Designing a minibinder for cytochrome c oxidase assembly factor 6

The surface this binder covers lies on the cytochrome c oxidase assembly factor 6 homolog from Bursaphelenchus. It runs along a helix rich in aromatic and basic side chains and continues onto the stretch near the C-terminus. The binder, 66 residues long, lays its third helix against it. Nothing here has been tested at the bench: the structures and all effects on binding are computed.

Target sequence: MSSEVPETSLKTNRKECYRARDEYLNCMDENEGDEKKCRALMVQFKSKCPASWVPHFIRKHEFGKYKNKLVEEGVLSADEKYMGTKKV

Starting binder: SEEAFEKALKKLFDEIAPDFSPEERYKVKEWIKNVEKRYGGSPPKKAEVIVWNAYLDLVEDYIFKD

Here is the predicted structure of the unmutated complex.
């Protein structure tokens, strides 16, 4: 191990990570992307989730909004939002 | 089209490059080429969506596996 505090178990911390994620993302949506208004929540998000999960959840959230926009504009059907995923 | 997928891949990698090593980016490219094989006739906007969907699935398999 390097010199840092050991990581906690991912299974035991998933609920805390997801809660911090949702609080941060909801804050960003409510404040039109103003990071300064949501800085404390970003700190919590980074502290509760593994480092690699943070950018992934942000990208997934932003991309989901982009896909919703494409459906609204008639560029995609609702079914096409998930093309290329394992589920479909 | 192959061109639509290559353009979408380039745009994806411009976005994610700071978060991945060259080896990790290579693995992502290999995964997406397999998905492109299935969807190679798609127009540009659908190619973008397919590339991102495939990337997000791969990352979830990679990061949630452990």
């Amino acid at each position: 191990m390097s010199s840092e505090v050991p990581e906690t178990s991912l299974k035991t911390n998933r609920k805390e990570c997801y809660r911090a994620r949702d609080e941060y993302l909801n804050c960003m949506d409510e404040n039109e992307g103003d990071e300064k208004k949501c800085r404390a929540l970003m700190v919590q998000f980074k502290s509760k989730c593994p480092a690699s999960w943070v950018p992934h959840f942000i990208r997934k959230h932003e991309f989901g909004k982009y896909k919703n926009k494409l459906v609204e504009e008639g560029v995609l059907s609702a079914d096409e939002k998930y093309m290329g995923t394992k589920k479909v | 089209s192959e061109e639509a997928f290559e353009k979408a891949l380039k745009k994806l990698f411009d976005e994610i490059a700071p978060d991945f090593s060259p080896e990790e980016r290579y693995k992502v490219k290999e995964w997406i080429k397999n998905v492109e094989k299935r969807y190679g006739g798609s127009p540009p906007k659908k190619a973008e969506v397919i590339v991102w969907n495939a990337y997000l699935d791969l990352v979830e398999d990679y990061i949630f596996k452990d």

Each mutant carries substitutions in the binder and is compared with the baseline, the best design so far.

Problem. Loop residue Asp19 forms a salt bridge with target Arg59, and Trp52 in helix 3 lies against target Arg59 and Phe63. Is Asp19Gln+Trp52Tyr a good or a bad idea for binding?

Solution. A bad idea; predicted binding drops sharply. Gln19 finds no lasting contact, and Tyr52 reaches only Phe63. Both positions let go of Arg59, which probably explains the loss.

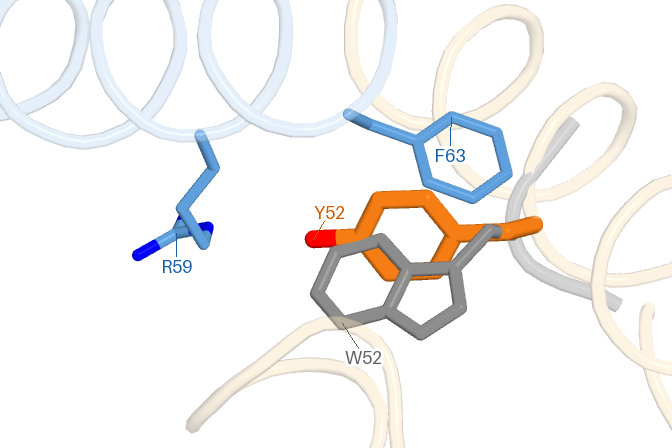
Trp52Tyr beside target Arg59 and Phe63, with the old side chain gray, the new one orange and target residues blue. In every panel, a dashed line is a polar contact in that particular model; the text counts only contacts that most of the models share.

Problem. Ile50 in helix 3 rests on target Met83, and Phe64 in the tail rests on target Trp53 and Phe57. Which way does binding move with Ile50Leu+Phe64Glu?

Solution. Steeply downward in the prediction, with no reliable placement of the binder. A carboxylate is likely a poor partner for those aromatic rings, though the reshaped side chain at 50 may also contribute.

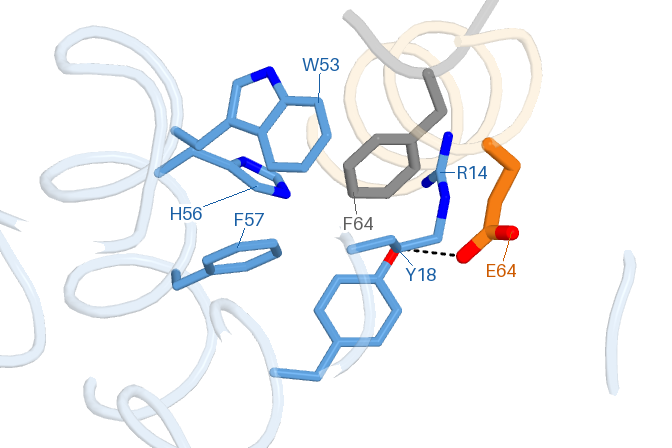
Phe64Glu with target Trp53, His56 and Phe57.

Problem. In helix 3, Lys46 touches target Leu76 and pairs with target Glu80. Leu56 sits among target His56, Lys60 and Phe63, and Val59 touches that same histidine. How does Lys46Phe+Leu56Phe+Val59Glu affect the bound state?

Solution. The modelled complex is greatly destabilised, and its geometry becomes uncertain. Losing the charge at 46 or adding one at 59 could be responsible, but the substitutions cannot be separated.

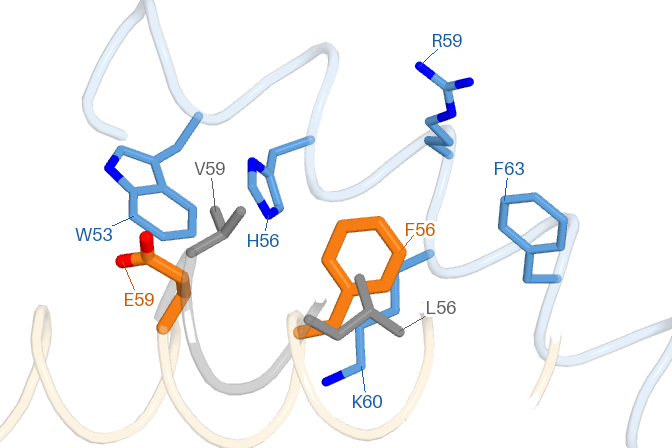
Leu56Phe and Val59Glu near target His56, Arg59, Lys60 and Phe63.

Problem. Asp57 in helix 3 lies along target Thr85 and Lys86, hydrogen bonding to the lysine's backbone. Ile63 touches target Trp53 and His56, and Phe64 touches target Trp53 and Phe57. Is Asp57Met+Ile63Val+Phe64Leu a good idea?

Solution. No; predicted affinity falls a long way, and no trustworthy arrangement emerges. Methionine cannot replace aspartate's hydrogen bonding, which is one possible cause. Shrinking neighbouring hydrophobic side chains together is another.

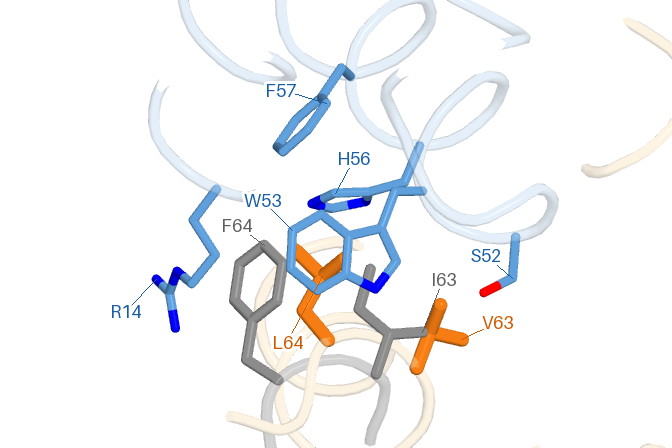
Phe64Leu and Ile63Val with target Ser52, Trp53, His56 and Phe57.

Problem. Neither Trp31 in helix 2 nor Leu58 in helix 3 holds a steady contact with the target. In which direction, if any, does Trp31Tyr+Leu58Phe shift binding?

Solution. Upward: predicted binding improves, and this mutant becomes the baseline. Tyr31 only grazes target Lys86, and Phe58 stays off the interface. Elsewhere, binder Glu48 settles against target Tyr66 and binder Asn53 against target Gly84. The new side chains' contacts do not explain the gain; better packing within the binder might.

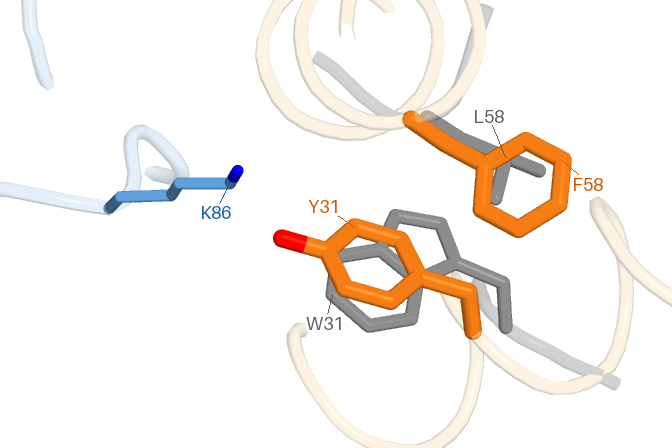
Trp31Tyr and Leu58Phe with target Lys86.

Problem. Ile16 in helix 1 leans on target Arg59, while Glu48 in helix 3 lies against target Tyr66 and hydrogen bonds to it. What does Ile16Gln+Glu48His do to the bound state?

Solution. It is predicted to be destabilised. Gln16 hardly reaches Arg59, and His48 still touches Tyr66 but without the hydrogen bond. Binder Asp19 also loses its salt bridge to Arg59, and binder Lys45 its hydrogen bond to Tyr66, so the grip probably loosens at both sites.

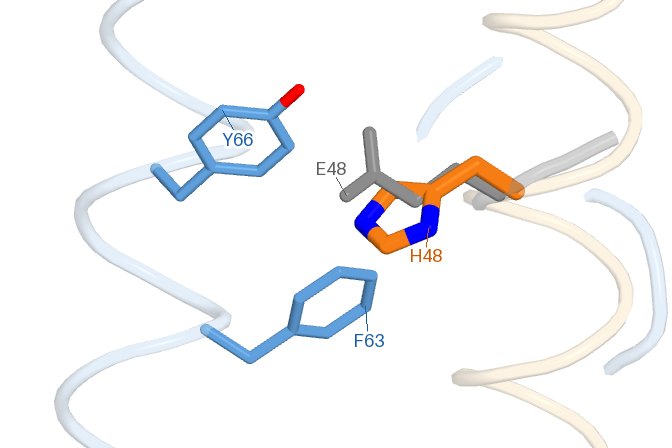
Glu48His beside target Phe63 and Tyr66.

Problem. In helix 3, Ile50 rests on target Met83 and Ala54 just brushes target Gly84. Good idea or bad: Ile50Val+Ala54Gln?

Solution. Bad; computed binding is much weaker, with no dependable docking. Valine may cover Met83 too little, or glutamine may crowd the target's backbone. Both replacements of Ile50 so far came with another substitution, so its importance is only suggested.

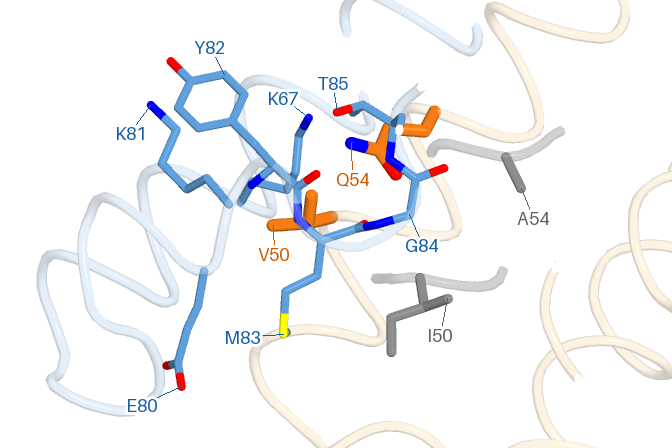
Ile50Val and Ala54Gln, laid onto the earlier design's pose, near target Tyr82, Met83, Gly84 and Thr85.

Problem. Loop residue Tyr39 covers target Met83 and Gly84 and hydrogen bonds to the glycine's backbone. Asp61 in helix 3 pairs with target Lys86. Which way does binding go with Tyr39Gln+Asp61Pro?

Solution. Far downward in the prediction, and the binder's position is left unresolved. Glutamine lacks tyrosine's broad face, while proline removes a charge and tends to break helices. Either could be enough.

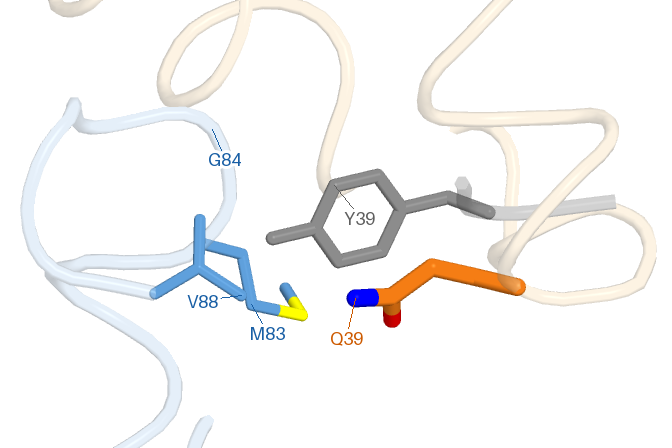
Tyr39Gln, laid onto the earlier design's pose, with target Met83, Gly84 and Val88.

Problem. Arg38 in helix 2 skims target Gly84, Thr85 and Val88, and Trp52 lies on target Arg59 and Phe63. Glu60 in helix 3 hydrogen bonds to target His56 and forms a salt bridge with target Lys60. How does the bound state respond to Arg38Glu+Trp52Tyr+Glu60Leu?

Solution. It is less stable in the model. Glu38 has no regular partner, Tyr52 again misses Arg59, and Leu60 touches Lys60 without any polar bond. Binder Tyr55 gains a hydrogen bond to target His56, apparently too little to compensate.

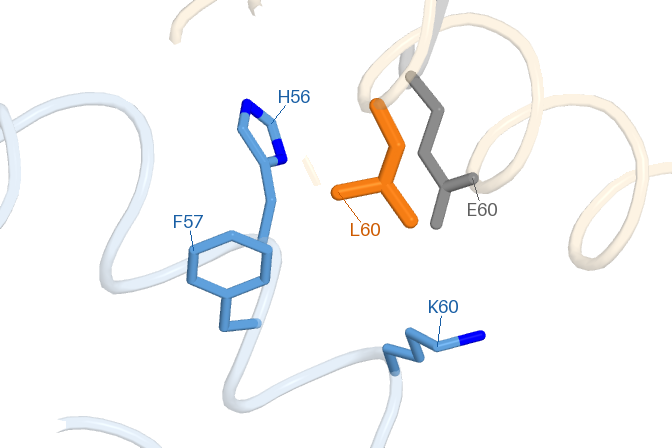
Glu60Leu with target His56, Phe57 and Lys60.

Problem. Trp52 lies on target Arg59 and Phe63, and the terminal Asp66 makes only glancing contact with target Arg14. Is Trp52Glu+Asp66Gln a good idea?

Solution. A good idea; predicted affinity rises, and this is the new baseline. Glu52 forms a salt bridge with Arg59 while still touching Phe63, and Gln66 makes no steady contact. Binder Glu15 also pairs with Arg59, as Ile16 and Asp19 release it. Placing an acid beside the arginine is the likelier source of the gain, although it is not tested alone.

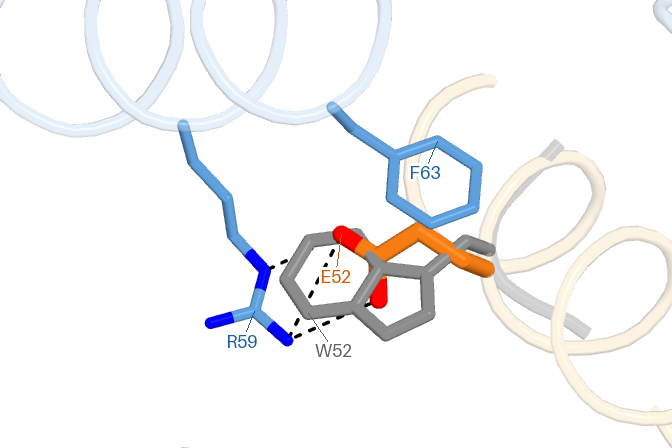
Trp52Glu beside target Arg59 and Phe63.

Problem. Val28 in helix 2 and Lys65 in the tail have no lasting target contacts, while Phe64 rests on target Trp53 and Phe57. In which direction does Val28Ile+Phe64Leu+Lys65Pro move binding?

Solution. Upward: computed binding improves, and the baseline takes on these substitutions. Ile28 remains off the interface. Leu64 fits against target Ser52, Trp53 and His56, and Pro65 lies on Trp53, with a hydrogen bond to it from the binder's backbone. Binder Gln66 now bonds backbone to backbone with target Leu10. Proline may stiffen the tail into a useful shape. Phe64Leu also appeared in an earlier mutant that fared badly, which shows the risk of judging one substitution by its group.

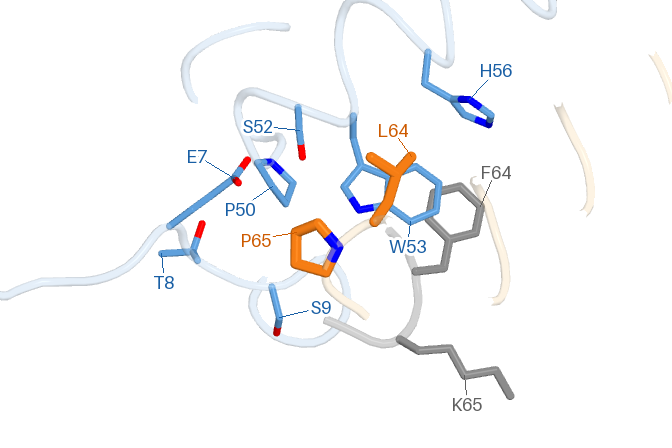
Phe64Leu and Lys65Pro near target Ser52, Trp53 and His56, with the old binder laid onto the new pose.

Problem. Lys46 pairs with target Glu80 and touches target Met83. Glu60 touches target Trp53 and bonds to target His56 and Lys60. What is the impact of Lys46Leu+Glu60Gln on the bound state?

Solution. It is strongly destabilised in the prediction, and the binder sits differently. Leu46 loses touch with the target, while Gln60 merely skims target Tyr18, Arg21 and Lys60. The original charges probably help hold helix 3 in register.

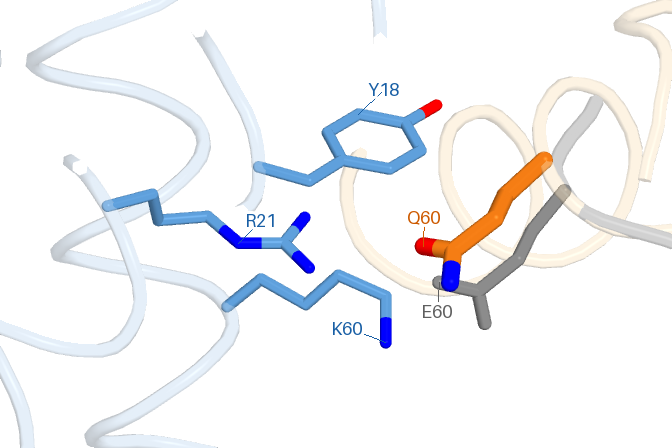
Glu60Gln with target Tyr18, Arg21 and Lys60, the old binder laid onto the new pose.

Problem. Tyr39 covers target Met83 and Gly84, bonding to the glycine's backbone, and Asp57 bonds to the backbone of target Lys86. Is Tyr39Leu+Asp57Tyr good or bad for binding?

Solution. Bad; predicted binding drops heavily. Leu39 keeps only Met83, and Tyr57 lies against target Thr85 and Lys86. The hydrogen bonds from both positions disappear, suggesting that packing alone is not enough for this loop.

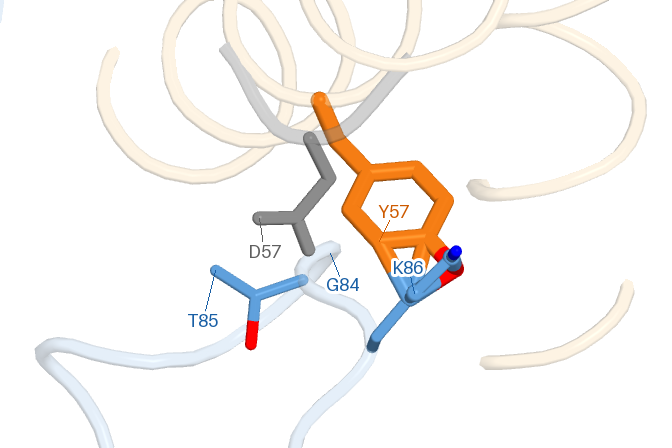
Asp57Tyr with target Gly84, Thr85 and Lys86.

Problem. Ile16 touches target Arg59, Glu52 pairs with that arginine and touches target Phe63, and Leu56 sits among target His56, Lys60 and Phe63. Which way does Ile16Val+Glu52Trp+Leu56Phe take binding?

Solution. Neither way, really; predicted binding holds about steady, and the baseline is kept. Val16 still reaches Arg59, Trp52 touches only Phe63, and Phe56 adds Arg59 to the leucine's contacts. Binder Glu15 and Asp19 now pair with Arg59, plausibly standing in for Glu52.

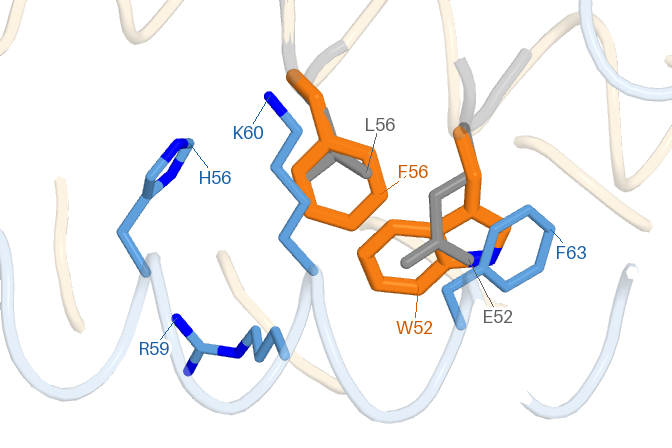
Leu56Phe and Glu52Trp with target His56, Arg59, Lys60 and Phe63.

Problem. Val59 lightly touches target His56, while Glu60 engages target Trp53, His56 and Lys60. How does Val59Ile+Glu60Tyr affect the bound state?

Solution. The model has it greatly destabilised. Ile59 sits more firmly on His56, but Tyr60 only grazes target His56 and Lys86, and binder Leu64 slips off target Ser52 and His56. Every mutant replacing Glu60 has fared worse, which points to the carboxylate, though each carried other substitutions.

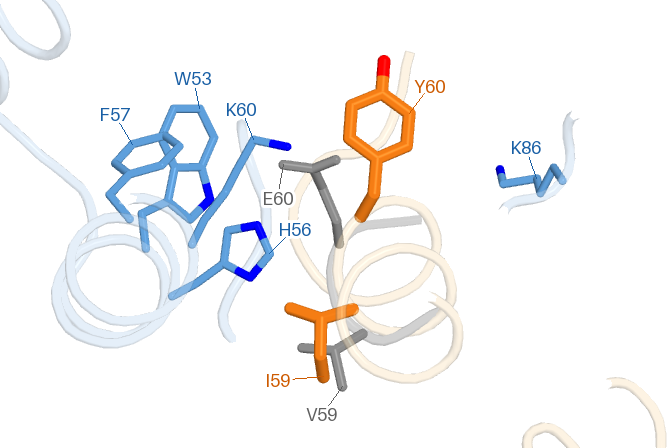
Glu60Tyr and Val59Ile near target Trp53, His56, Lys60 and Lys86.

Problem. Glu52 pairs with target Arg59 and touches target Phe63. Pro65 lies on target Trp53 and bonds to it through its own backbone. Is Glu52Gln+Pro65Leu a good idea?

Solution. No; expected affinity falls sharply. Gln52 keeps Phe63 but loses the salt bridge. Leu65 still touches Trp53, but the hydrogen bond goes, as do binder Gln66's backbone bonds to target Leu10 and Lys11. The missing charge and a looser tail may both contribute.

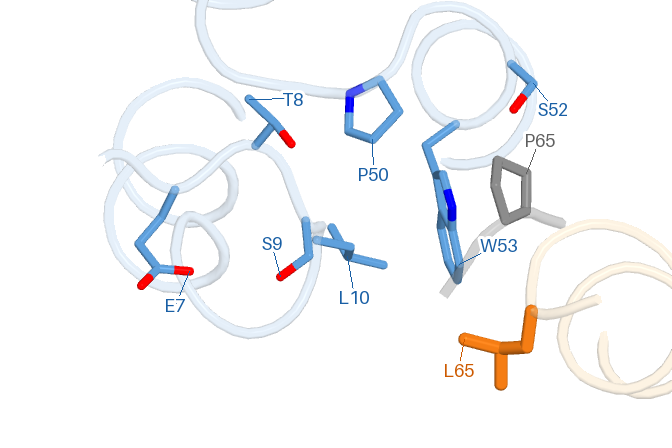
Pro65Leu with target Leu10, Pro50, Ser52 and Trp53.

The best design is therefore the one carrying Val28Ile+Trp31Tyr+Trp52Glu+Leu58Phe+Phe64Leu+Lys65Pro+Asp66Gln. It is predicted to bind far better than the start, with a confidently modelled interface.

Final binder: SEEAFEKALKKLFDEIAPDFSPEERYKIKEYIKNVEKRYGGSPPKKAEVIVENAYLDFVEDYILPQ

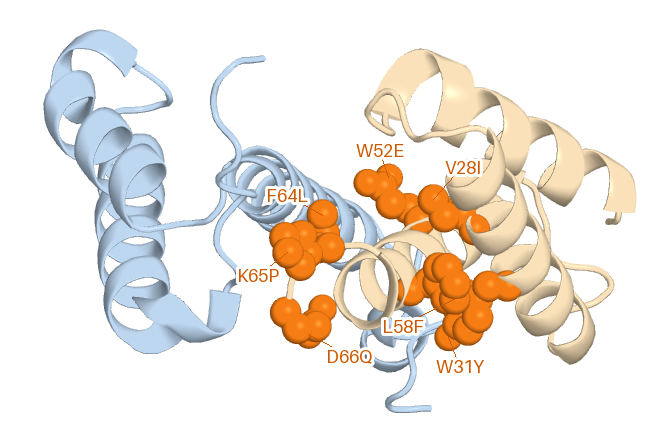
The final complex, with the target pale blue, the binder pale orange and side chains that differ from the start as orange spheres.

The predictions favor a binder whose third helix answers the target's charges. Binder Glu60 meets target His56 and Lys60, Lys46 meets target Glu80, and Asp61 meets target Lys86. Target Arg59 appears to want an acid, supplied from position 52 or from 15 and 19. Between the charges, they favor hydrophobic side chains: leucine or perhaps phenylalanine at binder position 56, Ile50 over target Met83, and Leu64 and Pro65 against target Trp53.

They also favor hydrogen bonds to the target's C-terminal backbone, made by binder Tyr39, Asp57 and Asn53, although Asn53 was never varied. Since the substitutions always came in groups, each preference is an inference. On that evidence, avoid removing the charges at binder positions 46 and 60, leaving target Arg59 unpaired, putting an acid at 64 or a proline inside helix 3, and trading backbone hydrogen bonds for hydrophobic contact alone.